Scientist: The target is ferrous iron transport protein A from Actinomycetota: MGPRHGQGKHSAGRRNSEVVRLGDLKPGTTGTIQRLSCNRRLRRRLMNMGVVAGTPFEIERVAPLGDPVELKLKDFHLTLRNEEAGDIWVEVDDE

The starting minibinder is: QEIIVLVPKPDGEYVLYILDEDDKGTPTVLYEMRFSKKFAKKFEKRMKKYAKKENMPFIKIVQ

Structure prediction before any mutation:
């Protein structure tokens, strides 16, 4: 839950505690793309490949050494290296 | 040099690759994306525009 509700009175130490790096997630995790922290050139590439704020995602597979990561975005499947996955910040669903 | 290659599949799906070709002409796959025909036209248009802006060849394989 964002800064929106109820939270005005105890917001100390919160929020964006639920925004984590996509590269740290395990298979089966779902959520929503929040933002990218990479340089502009890589950001443009990722965004054109569909890694855009507000897009729902699911982690389908993570290779044994954590690289690459296979990701489902709404309409397509994308394979990313861990380096790029670490620059993608996401909000994880409650599950 | 980075190159975008779009490959239509017989079953109506598509795979898009971003390849890096070294000085010897050896390709390495940097990214692989798989998607359905339902979204292919919009996505092809977007990736063509991206390729043009980045001065990358865009190659569509024809069956």
């Amino acid at each position: 839950m964002g800064p929106r509700h109820g939270q005005g009175k105890h917001s100390a130490g919160r929020r964006n505690s639920e925004v984590v790096r996509l590269g740290d997630l395990k298979p089966g995790t779902t959520g929503t793309i929040q933002r990218l922290s990479c340089n502009r050139r890589l950001r443009r590439r990722l965004m054109n490949m569909g890694v855009v704020a507000g897009t729902p995602f699911e982690i389908e597979r993570v290779a044994p050494l954590g690289d690459p990561v296979e990701l489902k975005l709404k309409d397509f499947h994308l394979t990313l290296r861990n380096e790029e996955a670490g620059d993608i910040w996401v909000e994880v669903d409650d599950e | 040099q980075e190159i975008i290659v779009l490959v239509p599949k017989p079953d109506g799906e598509y795979v898009l690759y971003i390849l890096d070709e070294d000085d010897k002409g050896t390709p390495t796959v940097l990214y692989e994306m798989r998607f359905s025909k339902k979204f292919a036209k919009k996505f092809e248009k977007r990736m063509k525009k991206y390729a043009k802006k980045e001065n990358m060849p865009f190659i569509k394989i024809v069956q």

Colleague: All structures and binding outcomes here are computed, not measured.

Scientist: Would ordering p.Glu2His give me a better binder?

Colleague: No, a far worse one is predicted. Glu2, on the binder's first strand, forms a salt bridge with target Arg45, and the variant has no reliable placement. The negative charge probably matters. The starting design stays as the template, our best so far.

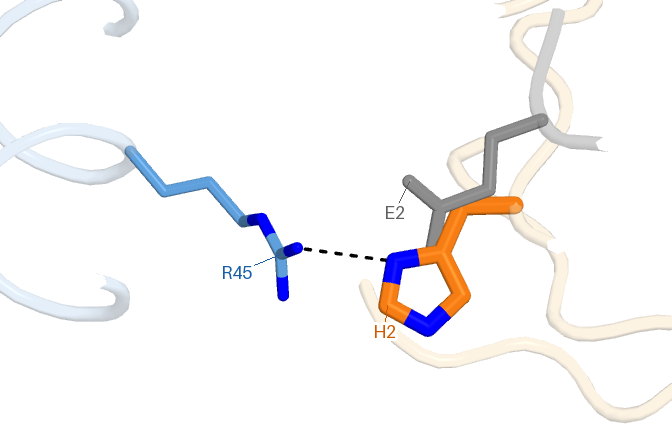
The p.Glu2His replacement beside target Arg45, with the old side chain gray, the new orange and target residues blue. The close-ups each come from a single predicted structure, whose polar contacts are dashed; the discussion ignores those that don't recur across predictions.

Scientist: Would one expect p.Leu30His to bind less well than the template?

Colleague: No, better binding is expected, so it joins the template. On the third strand, leucine grazes target Arg45 and Arg81, while histidine grazes Thr79 and Arg81. Such faint contacts don't explain the gain.

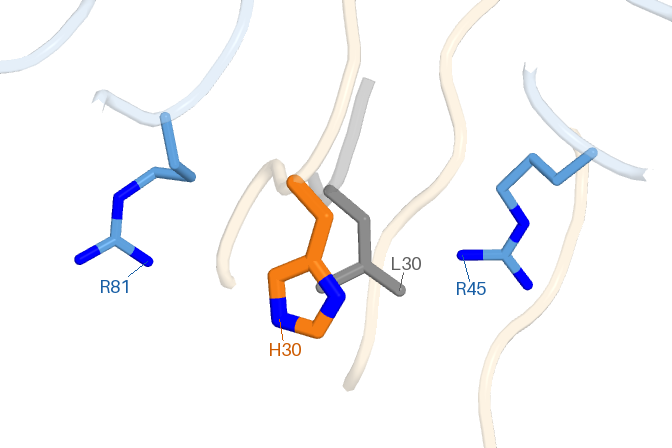
The p.Leu30His replacement with target Arg45 and Arg81.

Scientist: Is p.Tyr50Phe favourable or unfavourable?

Colleague: Strongly unfavourable in the prediction, with no dependable pose. Tyr50, on the binder's helix, rests against target Arg45 and Asn48 and hydrogen-bonds to Arg45. Phenylalanine lacks only the hydroxyl, suggesting that group is important.

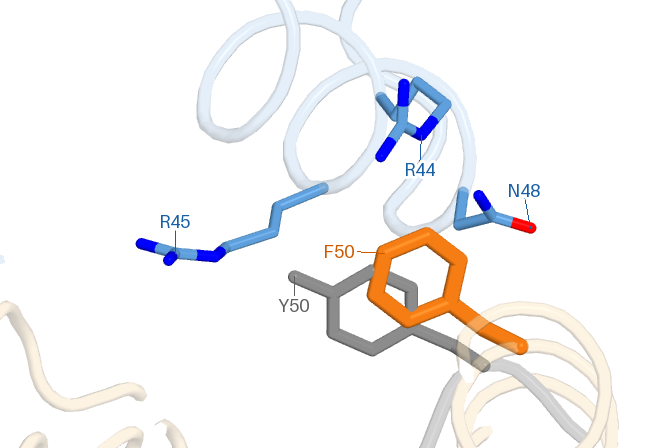
The p.Tyr50Phe replacement with target Arg44, Arg45 and Asn48.

Scientist: Is p.Met47His better, worse or the same?

Colleague: About the same, computationally, so the template keeps methionine. This helix position retains target Met49 but loses Asn48. Elsewhere, binder Glu2 and His30 gain polar contacts while Tyr31 loses packing, perhaps balancing out.

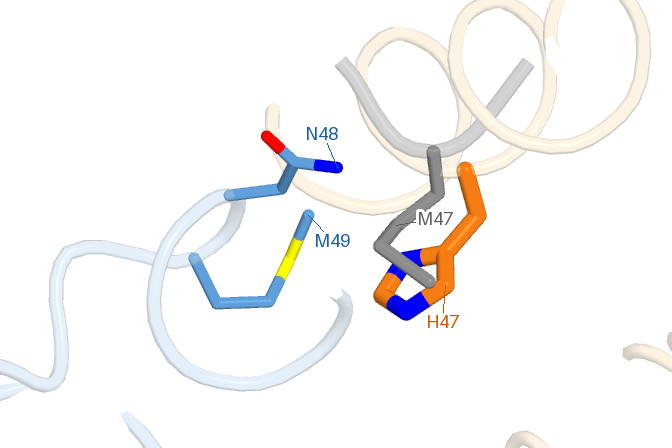
The p.Met47His replacement with target Asn48 and Met49.

Scientist: Would p.Arg46Lys give me a better binder?

Colleague: No, a much worse one is expected. Lysine still leans from the helix onto target Asn48, but arginine's hydrogen bond to that residue's backbone disappears, as does binder Met47's contact with it. Whether either loss causes the drop is unclear.

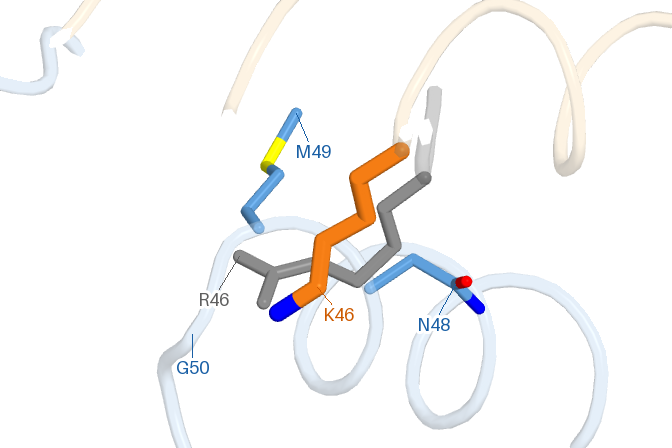
The p.Arg46Lys replacement with target Asn48, Met49 and Gly50.

Scientist: Is weaker binding predicted for p.Arg34Pro?

Colleague: Yes, far weaker binding is predicted, without a credible pose. Binder Arg34 pairs its strand backbone with target His77. Proline lacks an amide hydrogen and distorts strands, so it probably disrupts that pairing.

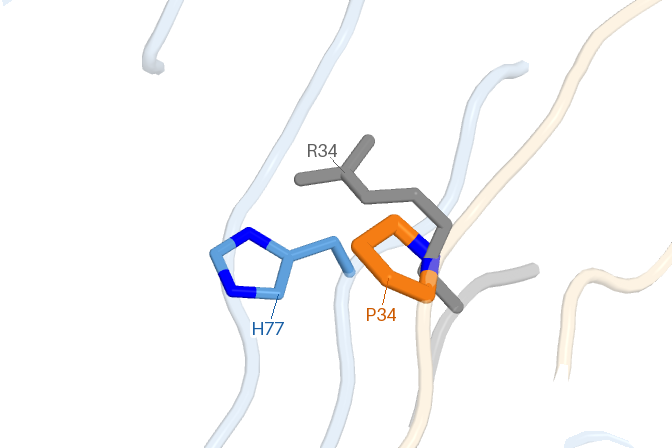
The p.Arg34Pro variant laid onto the template's pose, beside target His77.

Scientist: State whether p.Ser36Glu is favourable.

Colleague: Favourable, as modelled, and carried forward. Neither residue at this third-strand position contacts the target steadily, so the effect may be indirect. Binder Ile18 gains target Met49 and binder Tyr31 gains target Leu42, although binder Arg46 loses its hydrogen bond.

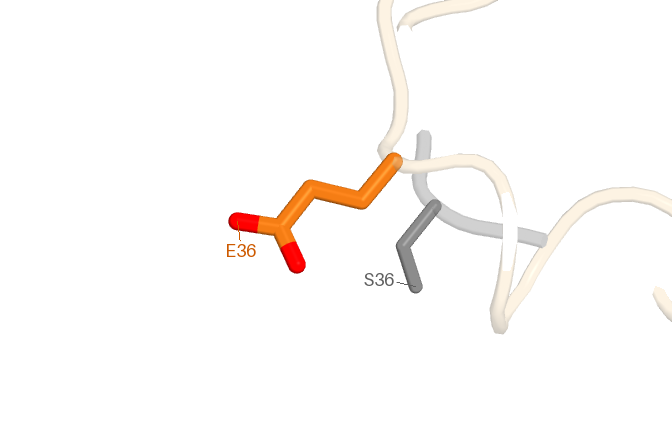
The p.Ser36Glu replacement, with no target residue near enough to draw.

Scientist: How does p.Met33Phe compare with the template?

Colleague: It is predicted to bind worse. The third-strand methionine lies against target Met49 and Phe76; phenylalanine keeps both and adds Leu78. However, target Met49 trades binder Ile18 and Tyr31 for Phe35 and Phe43, suggesting the rigid ring disturbs neighbouring packing.

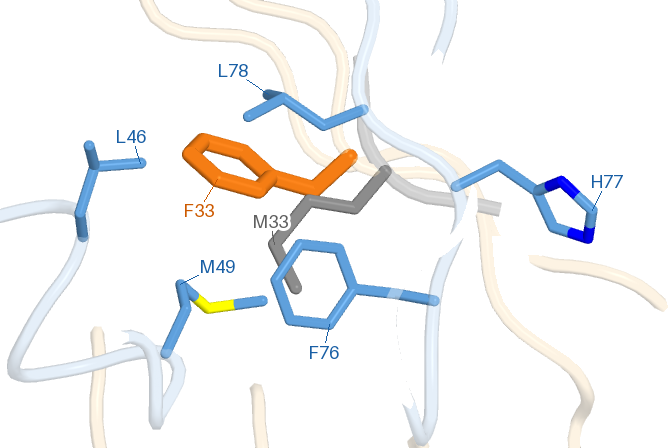
The p.Met33Phe replacement with target Met49, Phe76 and Leu78.

Scientist: Would ordering p.Phe39Val with p.Met47His improve my binder?

Colleague: No, predicted binding is far worse. These helix positions still touch target Asp75 and Met49 respectively, but binder Ile18 and Tyr31 lose Met49. Since p.Met47His alone looks neutral on an earlier template, shrinking Phe39 is the likelier cause.

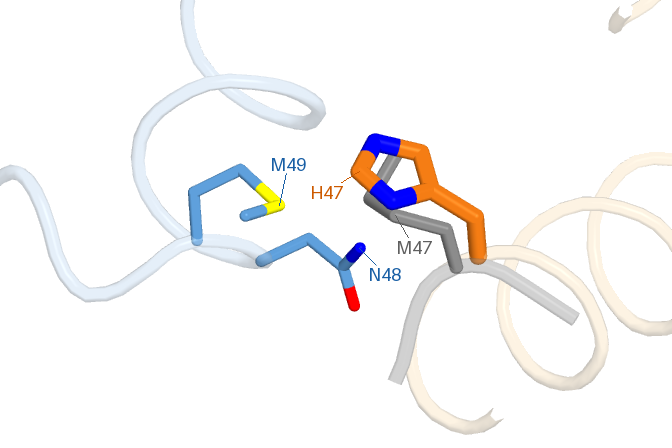
The p.Met47His replacement with target Asn48 and Met49.

Scientist: Is p.Phe43His with p.Met47His expected to bind less well than the template?

Colleague: Yes, much weaker binding is expected. Helix position 43 keeps target Phe76 but loses Asp75, and binder His47 only brushes target Asn48 and Met49. Two polar rings probably suit this largely hydrophobic patch poorly.

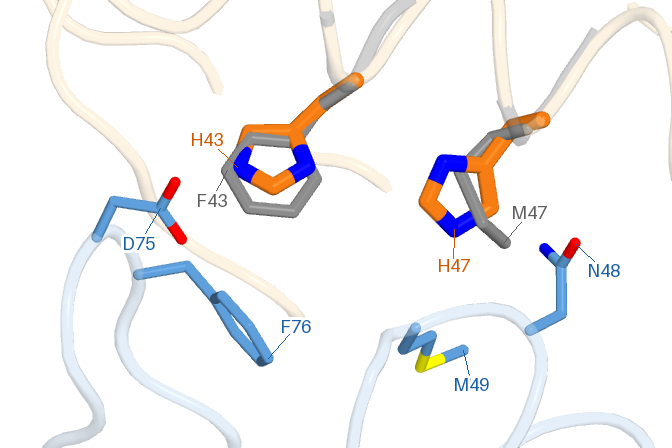
The p.Phe43His and p.Met47His replacements with target Asn48, Met49, Asp75 and Phe76.

Scientist: Is p.Glu2Tyr with p.Arg46Thr favourable or unfavourable?

Colleague: Very unfavourable, by prediction. The original residues form a salt bridge with target Arg45 and rest on Asn48, respectively; the variant cannot be placed reliably. Losing Glu2's charge again is a plausible cause, though not isolated here.

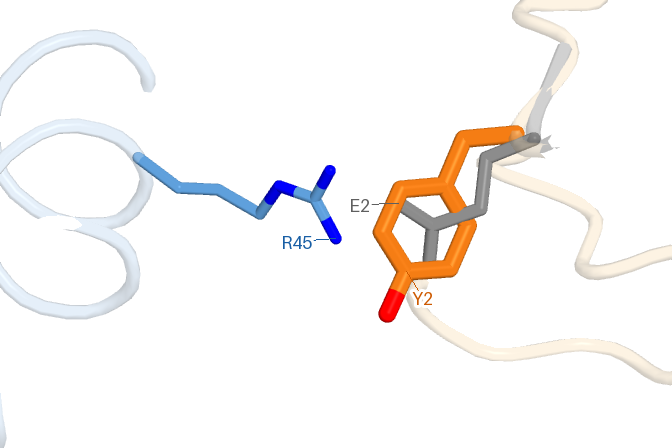
The p.Glu2Tyr replacement, overlaid on the template's pose, with target Arg45.

Scientist: Is p.Ile18His better, worse or the same?

Colleague: Far worse, as computed. Isoleucine, on the second strand, touches target Arg45 and Met49. Histidine adds a hydrogen bond to Arg45 but loses Met49, suggesting a polar contact cannot replace nonpolar packing here.

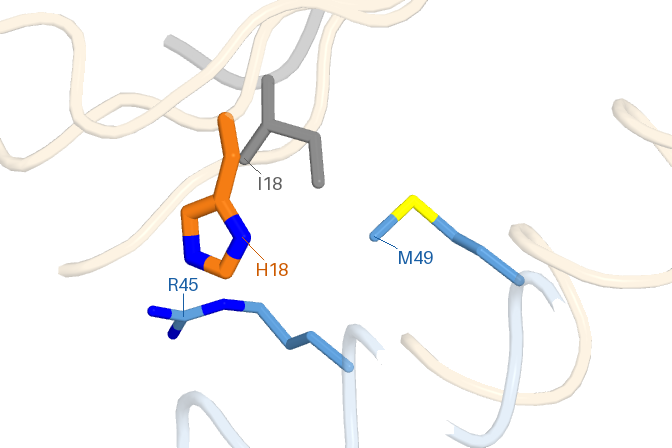
The p.Ile18His replacement with target Arg45 and Met49.

Scientist: Would p.Glu54Phe give me a better binder?

Colleague: No, a far worse one is predicted. The helix's salt bridge to target Arg44 becomes a packing contact, and binder Tyr50 loses its hydrogen bond to target Arg45. The bulky ring may unsettle its neighbours.

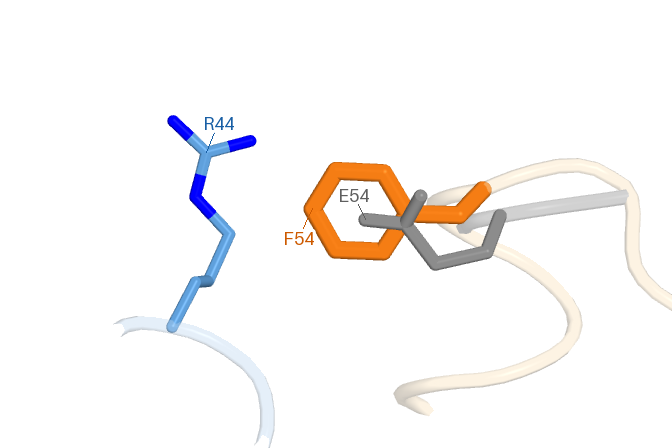
The p.Glu54Phe replacement with target Arg44.

Scientist: Should I expect p.Met33Lys with p.Phe39His to bind less well?

Colleague: Yes, far weaker binding is expected, with no trustworthy pose. Binder Met33 normally covers target Met49 and Phe76, and binder Phe39 meets target Asp75. Burying lysine's charge could be costly, but either replacement may contribute.

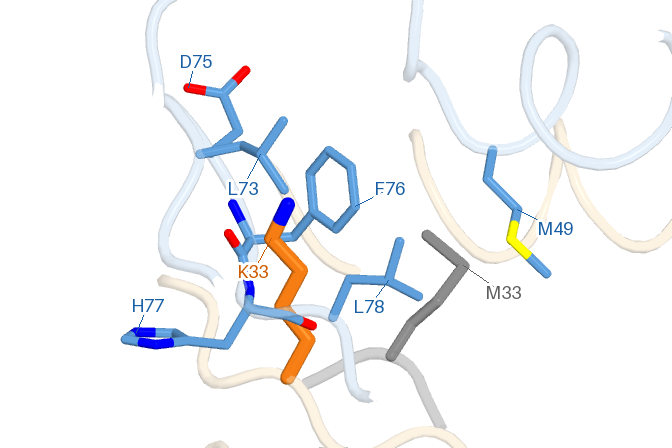
The p.Met33Lys replacement, overlaid on the template's pose, with target Met49, Phe76 and Leu78.

Scientist: State whether p.Phe43Leu is favourable.

Colleague: Strongly unfavourable, in the model. Phenylalanine lies against target Asp75 and Phe76, whereas leucine merely skims Asn48. Given the histidine variant too, this position seems to need a large, hydrophobic ring.

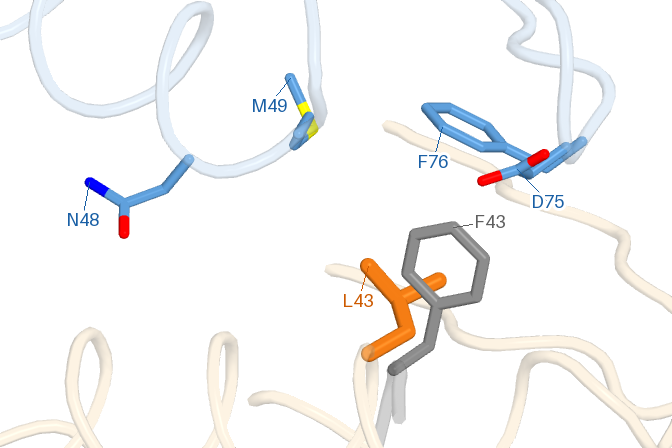
The p.Phe43Leu replacement with target Asn48, Met49, Asp75 and Phe76.

Scientist: How does p.His30Phe with p.Arg46Tyr compare?

Colleague: Predicted binding is far worse. In the template, His30 grazes target Thr79 and Arg81, and Arg46 rests on target Asn48. The variant has no reliable placement, so contacts cannot tell us which ring is responsible.

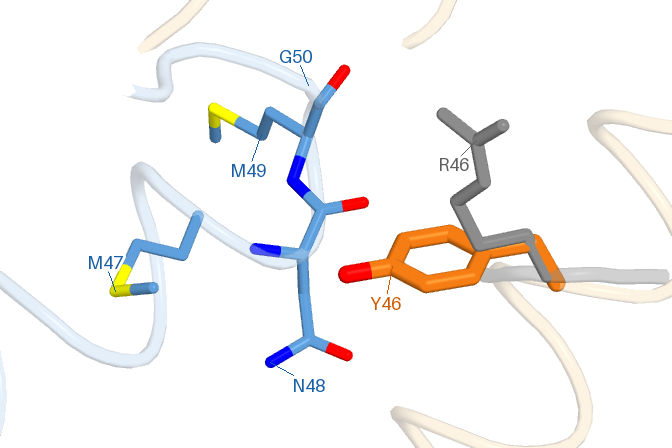
The p.Arg46Tyr replacement, overlaid on the template's pose, with target Met47, Asn48, Met49 and Gly50.

Scientist: Would ordering p.Tyr31Gln with p.Glu54Ile give me a better binder?

Colleague: Yes, a better one is predicted, and both enter the template. On the third strand, tyrosine lies against target Leu42, Arg45, Met49, Leu80 and Glu84. Glutamine keeps Leu42 and hydrogen-bonds to Arg45 and Glu84, which suits an amide that both accepts and donates. Binder Ile54 only brushes target Arg41 and Arg44, so the former salt bridge seems dispensable here. Neither replacement can be credited alone.

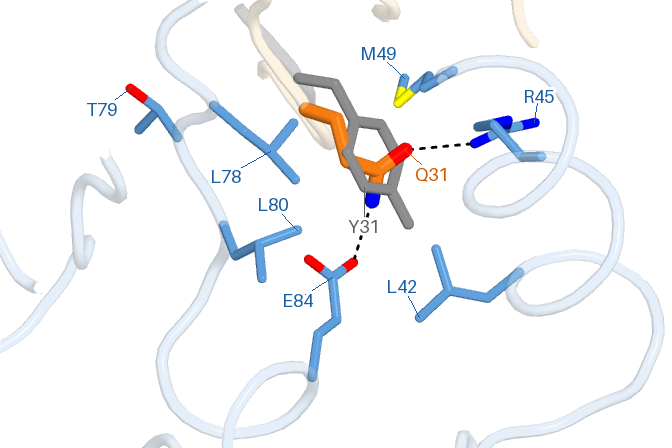
The p.Tyr31Gln replacement with target Leu42, Arg45, Met49, Leu80 and Glu84.

Scientist: Is p.Ile18Glu with p.His30Leu predicted to bind less well than the template?

Colleague: Yes, far weaker binding is predicted. Binder Glu18 gains a salt bridge to target Arg45, but binder Tyr50 loses its hydrogen bond there, perhaps through competition. Position 30 still makes only glancing contacts, though restoring leucine undoes an earlier gain. Both could contribute.

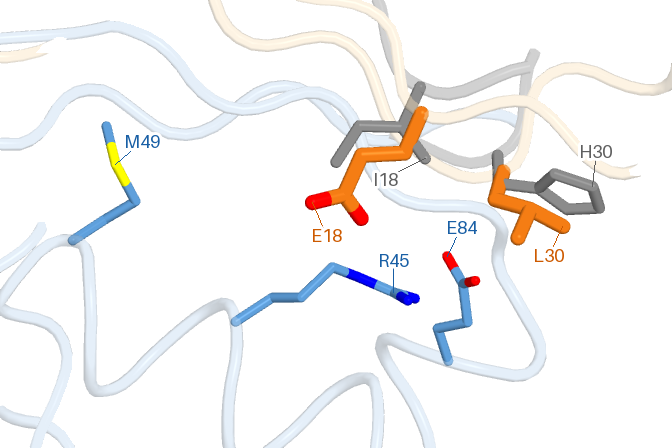
The p.Ile18Glu and p.His30Leu replacements with target Arg45, Met49 and Glu84.

Scientist: Is p.Arg46Ser favourable or unfavourable?

Colleague: Neither; the prediction looks neutral, and the template keeps arginine. Serine scarcely reaches target Asn48, where arginine packs. That contact appears dispensable, leaving lysine's poor result unexplained.

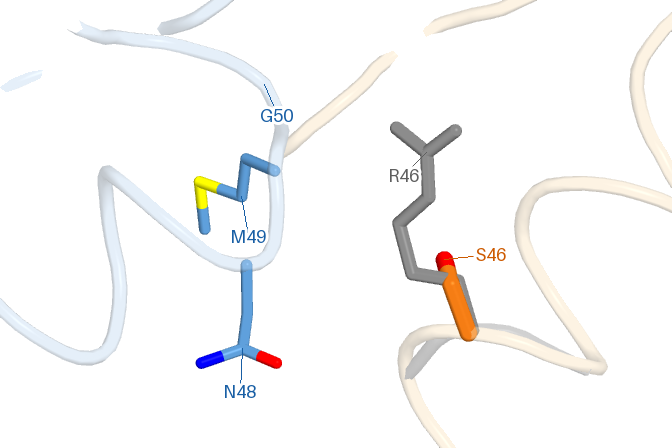
The p.Arg46Ser replacement with target Asn48, Met49 and Gly50.

Scientist: Which design is best overall?

Colleague: The one carrying p.Leu30His, p.Tyr31Gln, p.Ser36Glu and p.Glu54Ile, with a confidently modelled interface and far better predicted binding than the start: QEIIVLVPKPDGEYVLYILDEDDKGTPTVHQEMRFEKKFAKKFEKRMKKYAKKINMPFIKIVQ

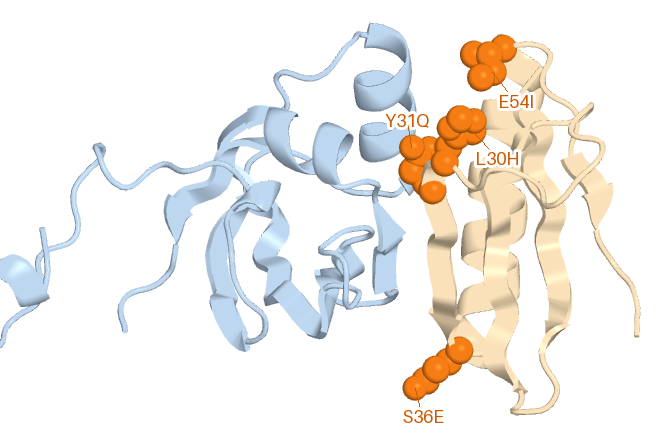
The final complex, with the target pale blue, the binder pale orange and side chains differing from the start as orange spheres.

Scientist: What does this target want from a binder?

Colleague: The predictions favour a strand whose backbone, at binder Glu32 and Arg34, pairs with target Thr79 and His77. Beside it, flexible Met33 and aromatic Phe35, Phe39 and Phe43 on the binder cover the patch formed by target Met49, Asp75 and Phe76.

Around target Arg45, they favour an acid at binder position 2, nonpolar Ile18, Tyr50 with its hydroxyl, and hydrogen-bonding Gln31, seen only together with Ile54. Binder His30 and Glu36 help for unclear reasons, while position 46 tolerates serine and 47 histidine.

They argue against proline in the pairing strand, polar residues at 18, smaller side chains at 39 or 43, phenylalanine at 33 or 54, and lysine at 46. An added contact is no guarantee of better predicted binding when neighbouring ones are lost.